Biochemist: The target is UPF0235 protein HOK11_00330 from Alphaproteobacteria, and the binder is a nanobody, numbered sequentially rather than by an antibody scheme.

Target: MGVDRPWEVHKDGIRLRLRVTPRARHNAINGILDASAETGGPALKVSVTAPPADGKANAAVLALLAKALHVPKSSLSVIAGAAGRNKLIHIPGDGPTLIPMLEALVDEEAGSTAPKRGNERAKK

Starting design: QVQLQESGGGLVQAGGSLRLSCVASGRTLSDNMTVWFRQAPGKERKFVAAIRRRITIYAESVKGRFTISRDNAKNTVHLQMNSLKPEDTAVYYCHSFDFGIGEAYWGKGTQVTVSS

Predicted complex (target, then binder):
Amino acid sequence: MGVDRPWEVHKDGIRLRLRVTPRARHNAINGILDASAETGGPALKVSVTAPPADGKANAAVLALLAKALHVPKSSLSVIAGAAGRNKLIHIPGDGPTLIPMLEALVDEEAGSTAPKRGNERAKK
Amino acid sequence: QVQLQESGGGLVQAGGSLRLSCVASGRTLSDNMTVWFRQAPGKERKFVAAIRRRITIYAESVKGRFTISRDNAKNTVHLQMNSLKPEDTAVYYCHSFDFGIGEAYWGKGTQVTVSS
């Protein structure tokens, strides 16, 4: 059960949760934002240089994801949160091609999963 | 400006081994996601293996036979291919995505031919 993934597999593709920062210095994919009530689950942090106007930031986000995941930009859509910074993206495709790319996107080496934060000193 | 160059392809007998290299110039691969794809004649390009940081992912068809690795000092990603089969015959492409600037790069590919 991918409770710590910003995506969920559905019959017609994958739904990916994003947190978007517009007007950034670079287009970038910046790791995972931990789940919150606001996002309803973990989200992939994404920065775009485009302004926050609805169409421009959304287009830049879809272009960035298409490039990262090797899918046509026209196949991607914003299915929730078009006007806000928390967005849900639909990515059509078969799981075998797409899932390995998504796993590499969300790599949180160093400390996302372990209870080491909760009581530890384990690594900081 | 980043350029990727693959090398190490060639003709090999079934059961043999090859080591592919993907060398980057212009920017480091160290935090990029680097992926090997392959494309057999008349087929779609398919995922083979990926590496980012310490995470590696393999297509089921190559798991146990292929190993992807990264040498940061040489700015190179390798694909060690063992126990090669005729169905591994393809052009192998290196791809790298830089998350910090949102750019993707492709190499031109290297031919691997496995004869029986």

How does this design sit?

Structural biologist: Every structure and outcome here is computed, with nothing measured in a lab. The binder's CDR3 loop sets Phe97 against target Leu64, Lys67 and Ala68, and Phe99 against target Ile29 and Leu105. Binder Phe99 and Gly102 form backbone hydrogen bonds with target Ile29 and Asn27, respectively. CDR2 follows the target from helical Pro100 out to acidic Asp107 and Glu109, while framework Phe37 meets target His70.

Biochemist: Each candidate makes replacements in the best binder so far, the parent sequence. What do Arg53→Tyr and Gly102→Ala do?

Structural biologist: They are predicted to be very harmful. In the parent sequence, Arg53 hydrogen-bonds to the backbone of target Asp107, and Gly102 bonds to target Asn27 and Lys67. The candidate has no reliable placement, so I can only infer a cost from losing the positive charge or glycine's flexibility.

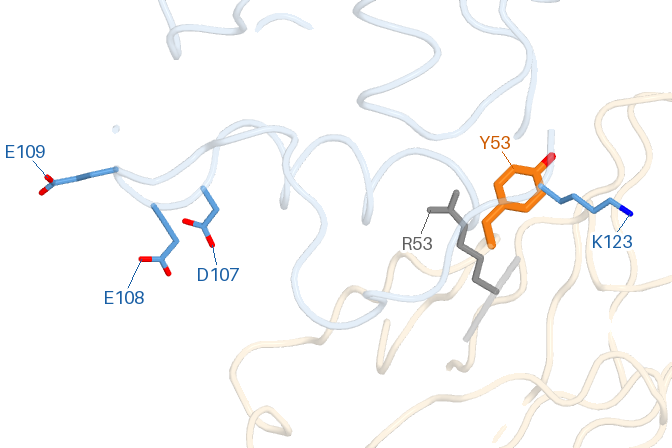
Arg53→Tyr, with the old side chain gray, the new one orange, and target Asp107, Glu108, Glu109 and Lys123 blue. Here and below, any dashes link polar atoms that lie close in one sampled model; the description keeps to bonds found in a majority of the models.

Biochemist: What about Ile55→Arg and Ile57→Phe in CDR2?

Structural biologist: The modelled interaction gets stronger, and this becomes the parent sequence. Ile55 simply rests against target Asp107, whereas arginine forms a salt bridge with it. Ile57 reaches only target Pro100, while the broader ring also covers target Glu103 and Ala104. Framework Phe37 and Phe47 gain contact with target Met101, though some other contacts lapse. Either replacement could account for the gain.

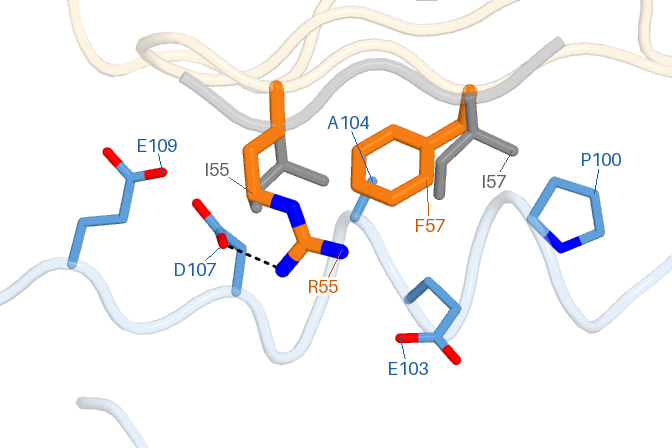
Ile55→Arg and Ile57→Phe beside target Pro100, Glu103, Ala104 and Asp107.

Biochemist: And Phe99→Asp with Ala104→Thr in CDR3?

Structural biologist: That candidate comes out far behind in the prediction. Asp99 keeps the backbone bond to target Ile29 but loses target Leu105, and a charge probably suits those hydrophobic neighbours poorly. Thr104 still touches target Lys67, but binder Glu103 loses its salt bridge to that lysine, so both replacements are suspect.

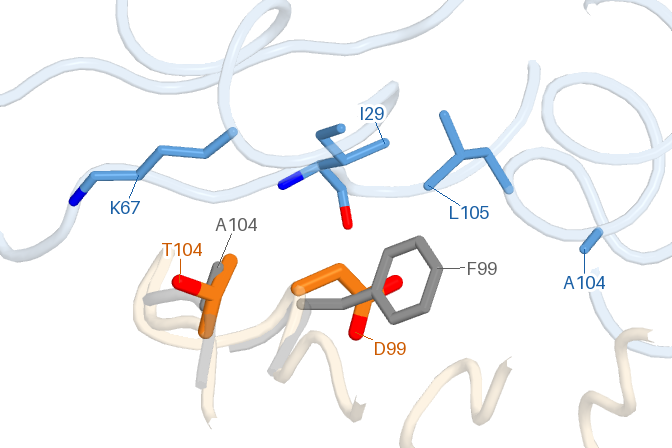
Binder Phe99→Asp and Ala104→Thr with target Ile29, Lys67 and Leu105.

Biochemist: How do Phe99→Tyr and Ile101→Pro fare?

Structural biologist: The modelled interaction gets much weaker. Tyr99 keeps the packing and bonds to the backbone of target Ala104 and Leu105, but its backbone bond to target Ile29 disappears. Pro101 loses a faint contact with target His26, and binder Gly102 no longer bonds to target Lys67. The hydroxyl or the rigid proline may pull the loop out of alignment.

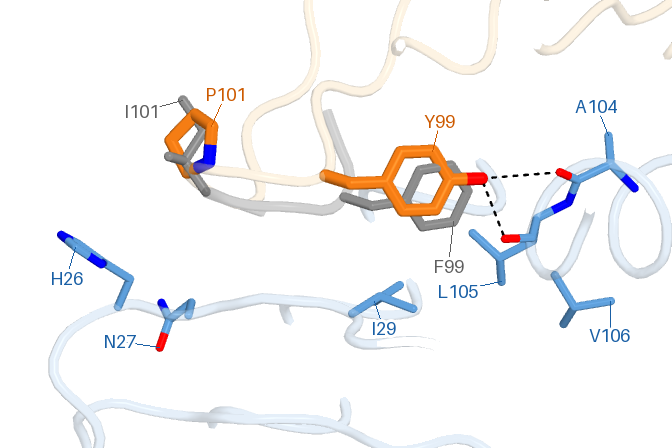
Phe99→Tyr and Ile101→Pro near target His26, Asn27, Ile29, Ala104 and Leu105.

Biochemist: What happens with Arg54→His and Ile101→Gln?

Structural biologist: They are predicted to be harmless but bring no gain, so the parent sequence stays. Arg54 by now only grazes target Glu109, and histidine makes no lasting contact. Gln101 brushes target His26 and Asn27 as isoleucine does. Both positions look peripheral.

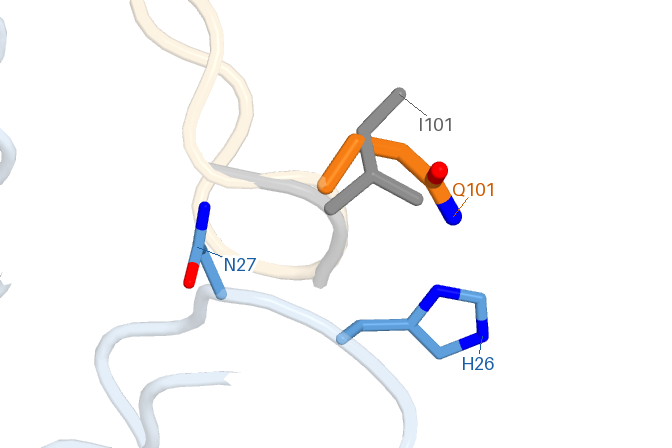
Ile101→Gln next to target His26 and Asn27.

Biochemist: And Phe97→Pro with Gly100→Pro?

Structural biologist: This pair falls far behind in the prediction. Phe97 normally nestles among target Ile29, Leu64, Lys67 and Ala68, while Gly100 skims target His26 through Ala28. No dependable complex emerges, plausibly because the aromatic ring is gone or the prolines restrict CDR3's shape.

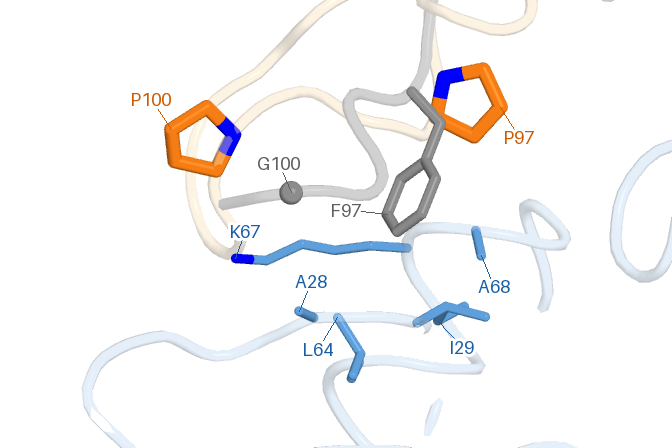
Phe97→Pro and Gly100→Pro, laid onto the parent sequence's pose, with target Ala28, Ile29, Leu64, Lys67 and Ala68.

Biochemist: What about Arg52→Lys and Phe99→Met?

Structural biologist: The candidate comes out about level in the prediction and is not carried forward. Like arginine, Lys52 in CDR2 hydrogen-bonds to the backbone of target Ala104, Leu105 and Asp107, where a helix ends and carbonyls can welcome a positive group. Met99 preserves the backbone bond to target Ile29 and the packing against Ile29 and Leu105, suggesting that this position needs no aromatic ring.

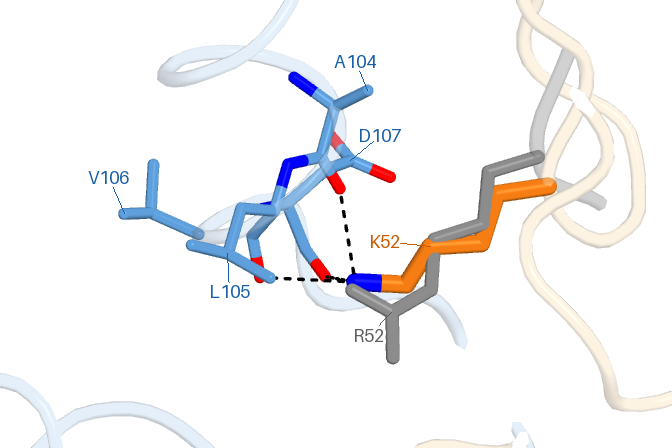
Arg52→Lys beside target Ala104 through Asp107.

Biochemist: What comes of Arg54→Tyr and Ile101→Leu?

Structural biologist: The modelled interaction hardly changes, and neither is kept. Tyr54 gives up arginine's faint contact with target Glu109, while Leu101 settles against target His26, which isoleucine only skims. Again, these positions seem tolerant.

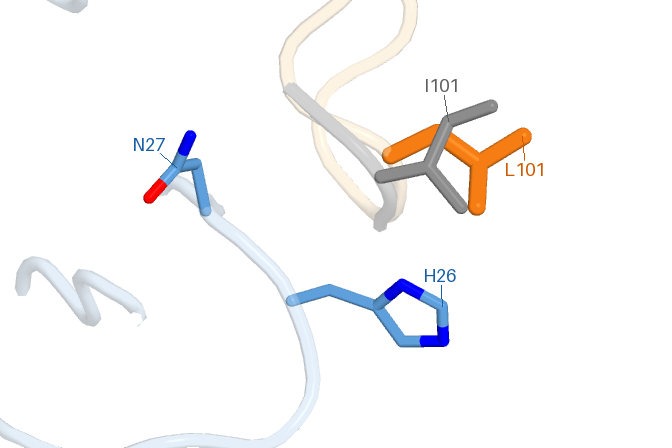
Ile101→Leu with target His26 and Asn27.

Biochemist: How about Arg55→Leu with Ile101→Arg?

Structural biologist: The modelled interaction gets weaker. Leu55 touches target Asp107 without arginine's salt bridge, and binder Arg52 loses its bond to the backbone of target Leu105. Arg101 only brushes target Asn27. I suspect the nonpolar side chain beside an acid, though the pairing leaves that open.

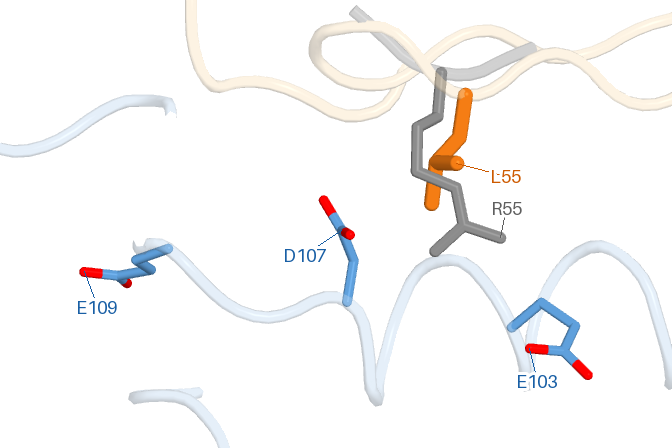
Arg55→Leu near target Glu103, Asp107 and Glu109.

Biochemist: And Arg53→Ser together with Phe57→Met?

Structural biologist: Those are predicted to be harmful. The short serine loses arginine's bond to the backbone of target Asp107 and merely grazes target Glu109. Met57 keeps target Pro100 but shifts from the target's Glu103 and Ala104 to its Thr97 and Met101. Either change could loosen CDR2's fit along that helix and the loop beyond.

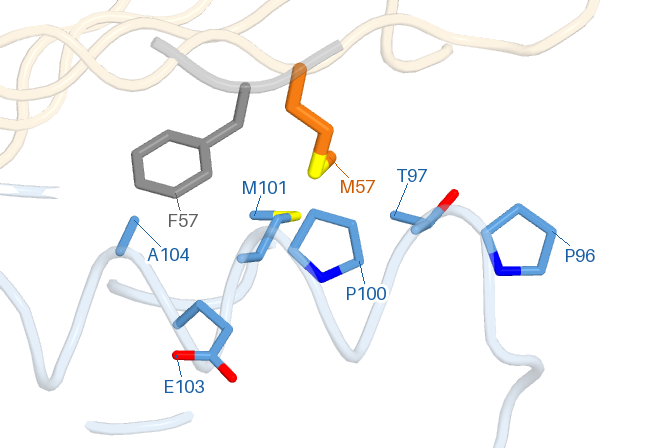
Phe57→Met among target Thr97, Pro100, Met101, Glu103 and Ala104.

Biochemist: What do Arg52→Met and Phe97→Tyr do?

Structural biologist: They put the candidate far behind in the prediction, with no trustworthy pose to inspect. Methionine cannot donate the hydrogen bonds that Arg52 makes to the target's helix end. Tyrosine would bring a hydroxyl into the largely nonpolar patch around target Ile29, Leu64 and Ala68. Both are plausible causes, and I cannot separate them.

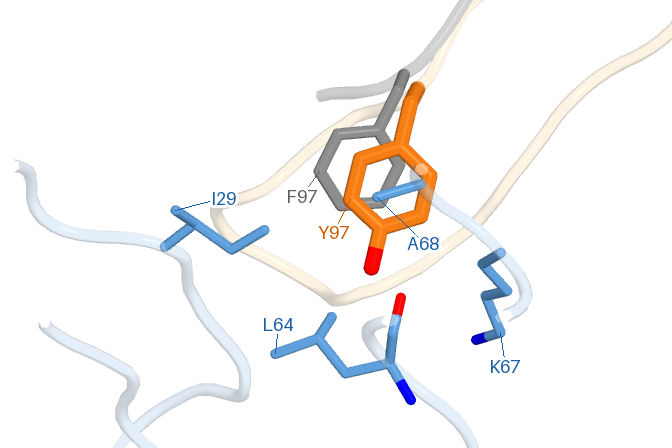
Phe97→Tyr, laid onto the parent sequence's pose, with target Ile29, Leu64, Lys67 and Ala68.

Biochemist: How does Val35→Glu in CDR1 fare with Gly102→Pro?

Structural biologist: The pair is predicted to be very harmful, and the binder's placement becomes uncertain. Val35 rests against target Met101, probably an awkward neighbour for a charge. Gly102 bonds to target Asn27 and Lys67 through its backbone, which proline would stiffen and deprive of its amide hydrogen.

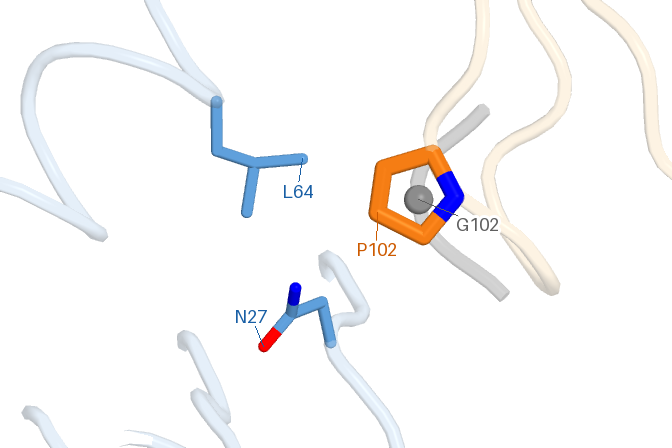
Gly102→Pro with target Asn27 and Leu64.

Biochemist: What if Arg55→Leu comes with Phe57→Leu?

Structural biologist: That comes out behind in the prediction. Leu57 reaches the same target Pro100, Glu103 and Ala104 as the ring. Leu55 again forfeits the salt bridge to target Asp107, and Arg52 again loses target Leu105, although binder Arg54 gains a salt bridge to target Glu109. The repetition points toward Leu55 without isolating it.

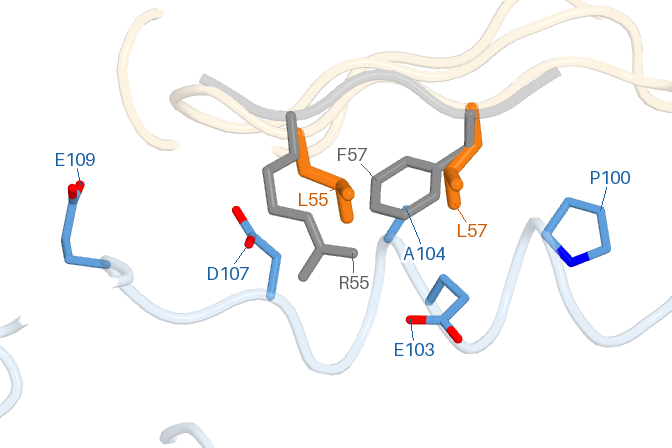
Arg55→Leu and Phe57→Leu beside target Pro100, Glu103, Ala104 and Asp107.

Biochemist: And Phe97→Leu with Ile101→Leu?

Structural biologist: The modelled interaction gets much weaker, leaving no reliable pose. Leu101, beside target His26, is tolerated in an earlier candidate, so Leu97 is the likelier cause. Although hydrophobic, leucine may not fill the space that the flat ring occupies between target Ile29 and the helix bearing Leu64, Lys67 and Ala68.

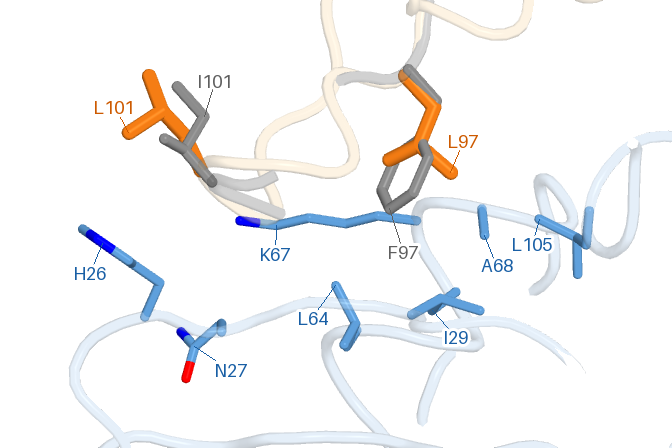
Phe97→Leu and Ile101→Leu with target His26, Asn27, Ile29, Leu64, Lys67 and Ala68.

Biochemist: What about Asp31→Asn and Arg55→Asn?

Structural biologist: This candidate comes out ahead in the prediction and becomes the parent sequence. Position 31 in CDR1 has no persistent target contact before or after, and Asn55 trades the salt bridge with target Asp107 for a light touch. The contacts don't explain the gain, and neither replacement can take sole credit.

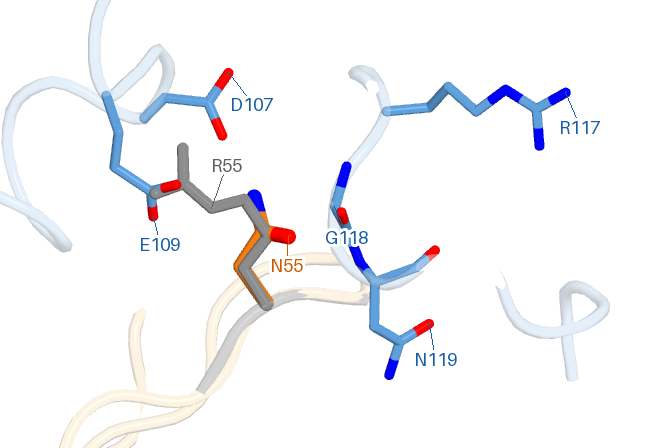
Arg55→Asn, with the old binder laid onto the new pose, near target Asp107, Glu109 and Arg117.

Biochemist: How do Val35→Ile and Gly100→Ala compare with that?

Structural biologist: They are predicted to be harmless, and the parent sequence stays. Ile35 leaves target Met101 and just reaches target Ala68. Ala100 skims target His26 through Ala28 as glycine does, so there appears to be room for a small side chain.

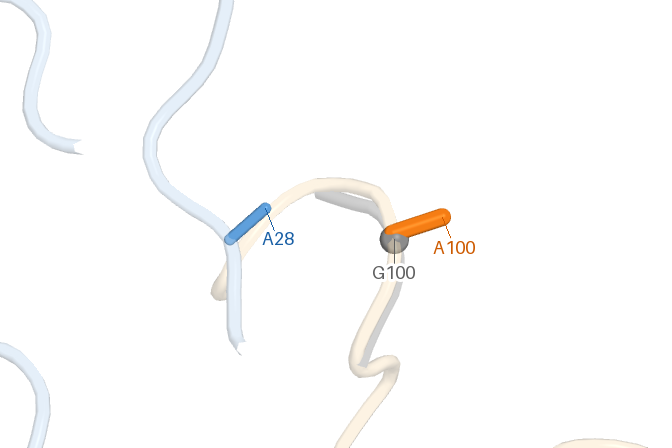
Gly100→Ala next to target Ala28.

Biochemist: And the binder's Phe57→Ile with Ala104→Gln?

Structural biologist: Together they are predicted to be very harmful, with no dependable complex. Ile57 removes the ring covering target Pro100, Glu103 and Ala104, while glutamine adds bulk where binder Ala104 meets target Lys67. The starting design docks with Ile57, so I suspect crowding by glutamine, though the surrounding sequence differs.

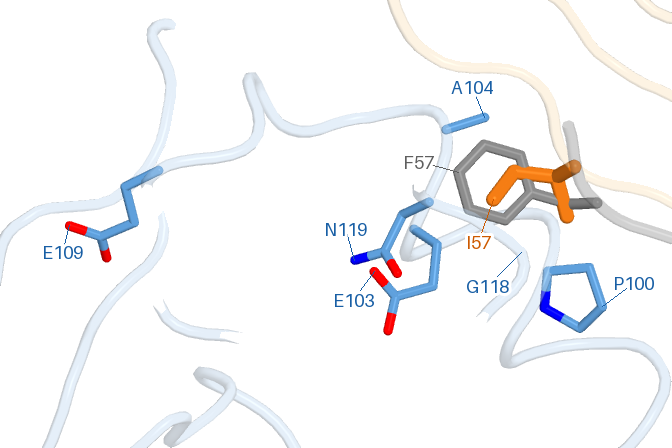
Phe57→Ile with target Pro100, Glu103 and Ala104.

Biochemist: What happens with Arg52→Ile and Tyr58→Glu?

Structural biologist: The modelled interaction gets far weaker. Ile52 lies against target Ala110 instead of bonding to the backbone of target Ala104 and Leu105. Binder Arg53 loses a salt bridge to target Asp107, while Arg54 gains one to target Glu109. Position 58 grazes target Pro100 either way. The lost helix-end bonds seem the likelier cause, though an added negative charge may also suit this acidic region poorly.

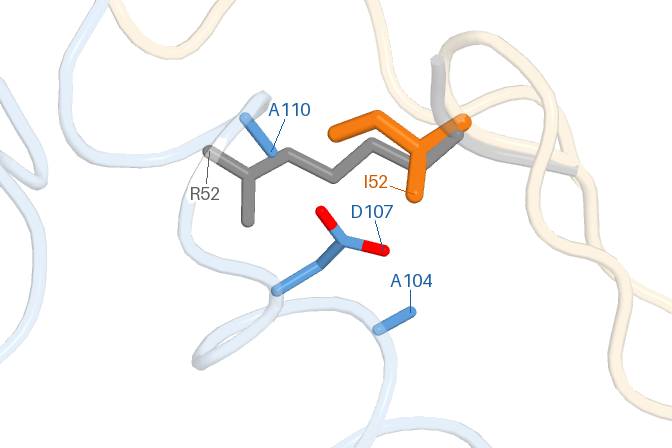
Arg52→Ile, with the old binder laid onto the new pose, beside target Ala104, Asp107 and Ala110.

Biochemist: How about Phe99→Pro and Gly100→Ser?

Structural biologist: They are predicted to be helpful, and both are kept. Pro99 gives up the side-chain packing on target Ile29 and Leu105 but retains the backbone bond to Ile29, and binder Phe97 now reaches Leu105. Ser100 brushes target His26 through Ala28 as before. Elsewhere, binder Met33 takes over target Met101 from Val35 and Phe37. Proline may hold the loop in a suitable shape, but serine could contribute too.

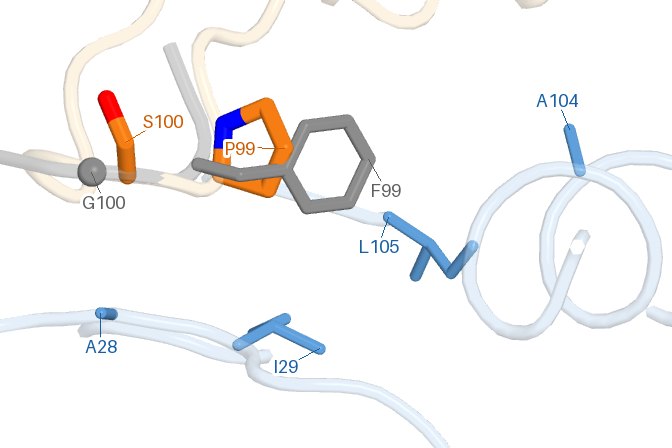
Phe99→Pro and Gly100→Ser near target Ala28, Ile29, Ala104 and Leu105.

Biochemist: Which design is best overall?

Structural biologist: That last one, which comes out far ahead of the start in the prediction and has a confidently modelled interface. It carries Asp31→Asn, Ile55→Asn, Ile57→Phe, Phe99→Pro and Gly100→Ser.

Final design: QVQLQESGGGLVQAGGSLRLSCVASGRTLSNNMTVWFRQAPGKERKFVAAIRRRNTFYAESVKGRFTISRDNAKNTVHLQMNSLKPEDTAVYYCHSFDPSIGEAYWGKGTQVTVSS

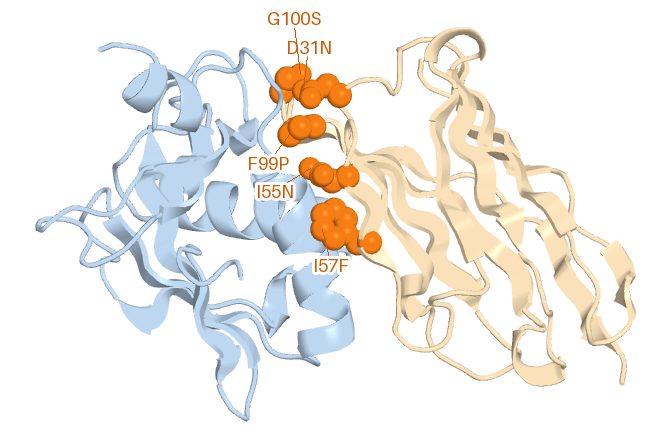
The whole final complex, with the target pale blue, the binder pale orange, and side chains that differ from the start as orange spheres.

Biochemist: So what does this target want from a binder?

Structural biologist: Since replacements come in pairs, each preference is an inference. In CDR3, the predictions favor Phe97 against target Ile29, Leu64, Lys67, Ala68 and Leu105. They also favor backbone bonds from position 99 to target Ile29 and from Gly102 to target Asn27 and Lys67. Proline, phenylalanine or methionine suits 99, and a small residue suits 100. Binder Glu103 and a compact Ala104 complement target Lys67.

In CDR2, they favor arginine or lysine at 52 for the helix end, Arg53 for target Asp107 and Glu109, a polar residue at 55, where asparagine ends up hydrogen-bonded to Asp107, and Phe57 across the helix at target Pro100. Binder Met33 and Phe47 cover target Met101, while Phe37 and Trp106 meet target His70. Binder positions 54 and 101 allow some variety.

The predictions disfavor candidates with nonpolar residues at 52 or 55, aspartate or tyrosine at 99, glutamate at 35, proline at 100 or 101, or any tried replacement of binder Arg53, Phe97, Gly102 or Ala104.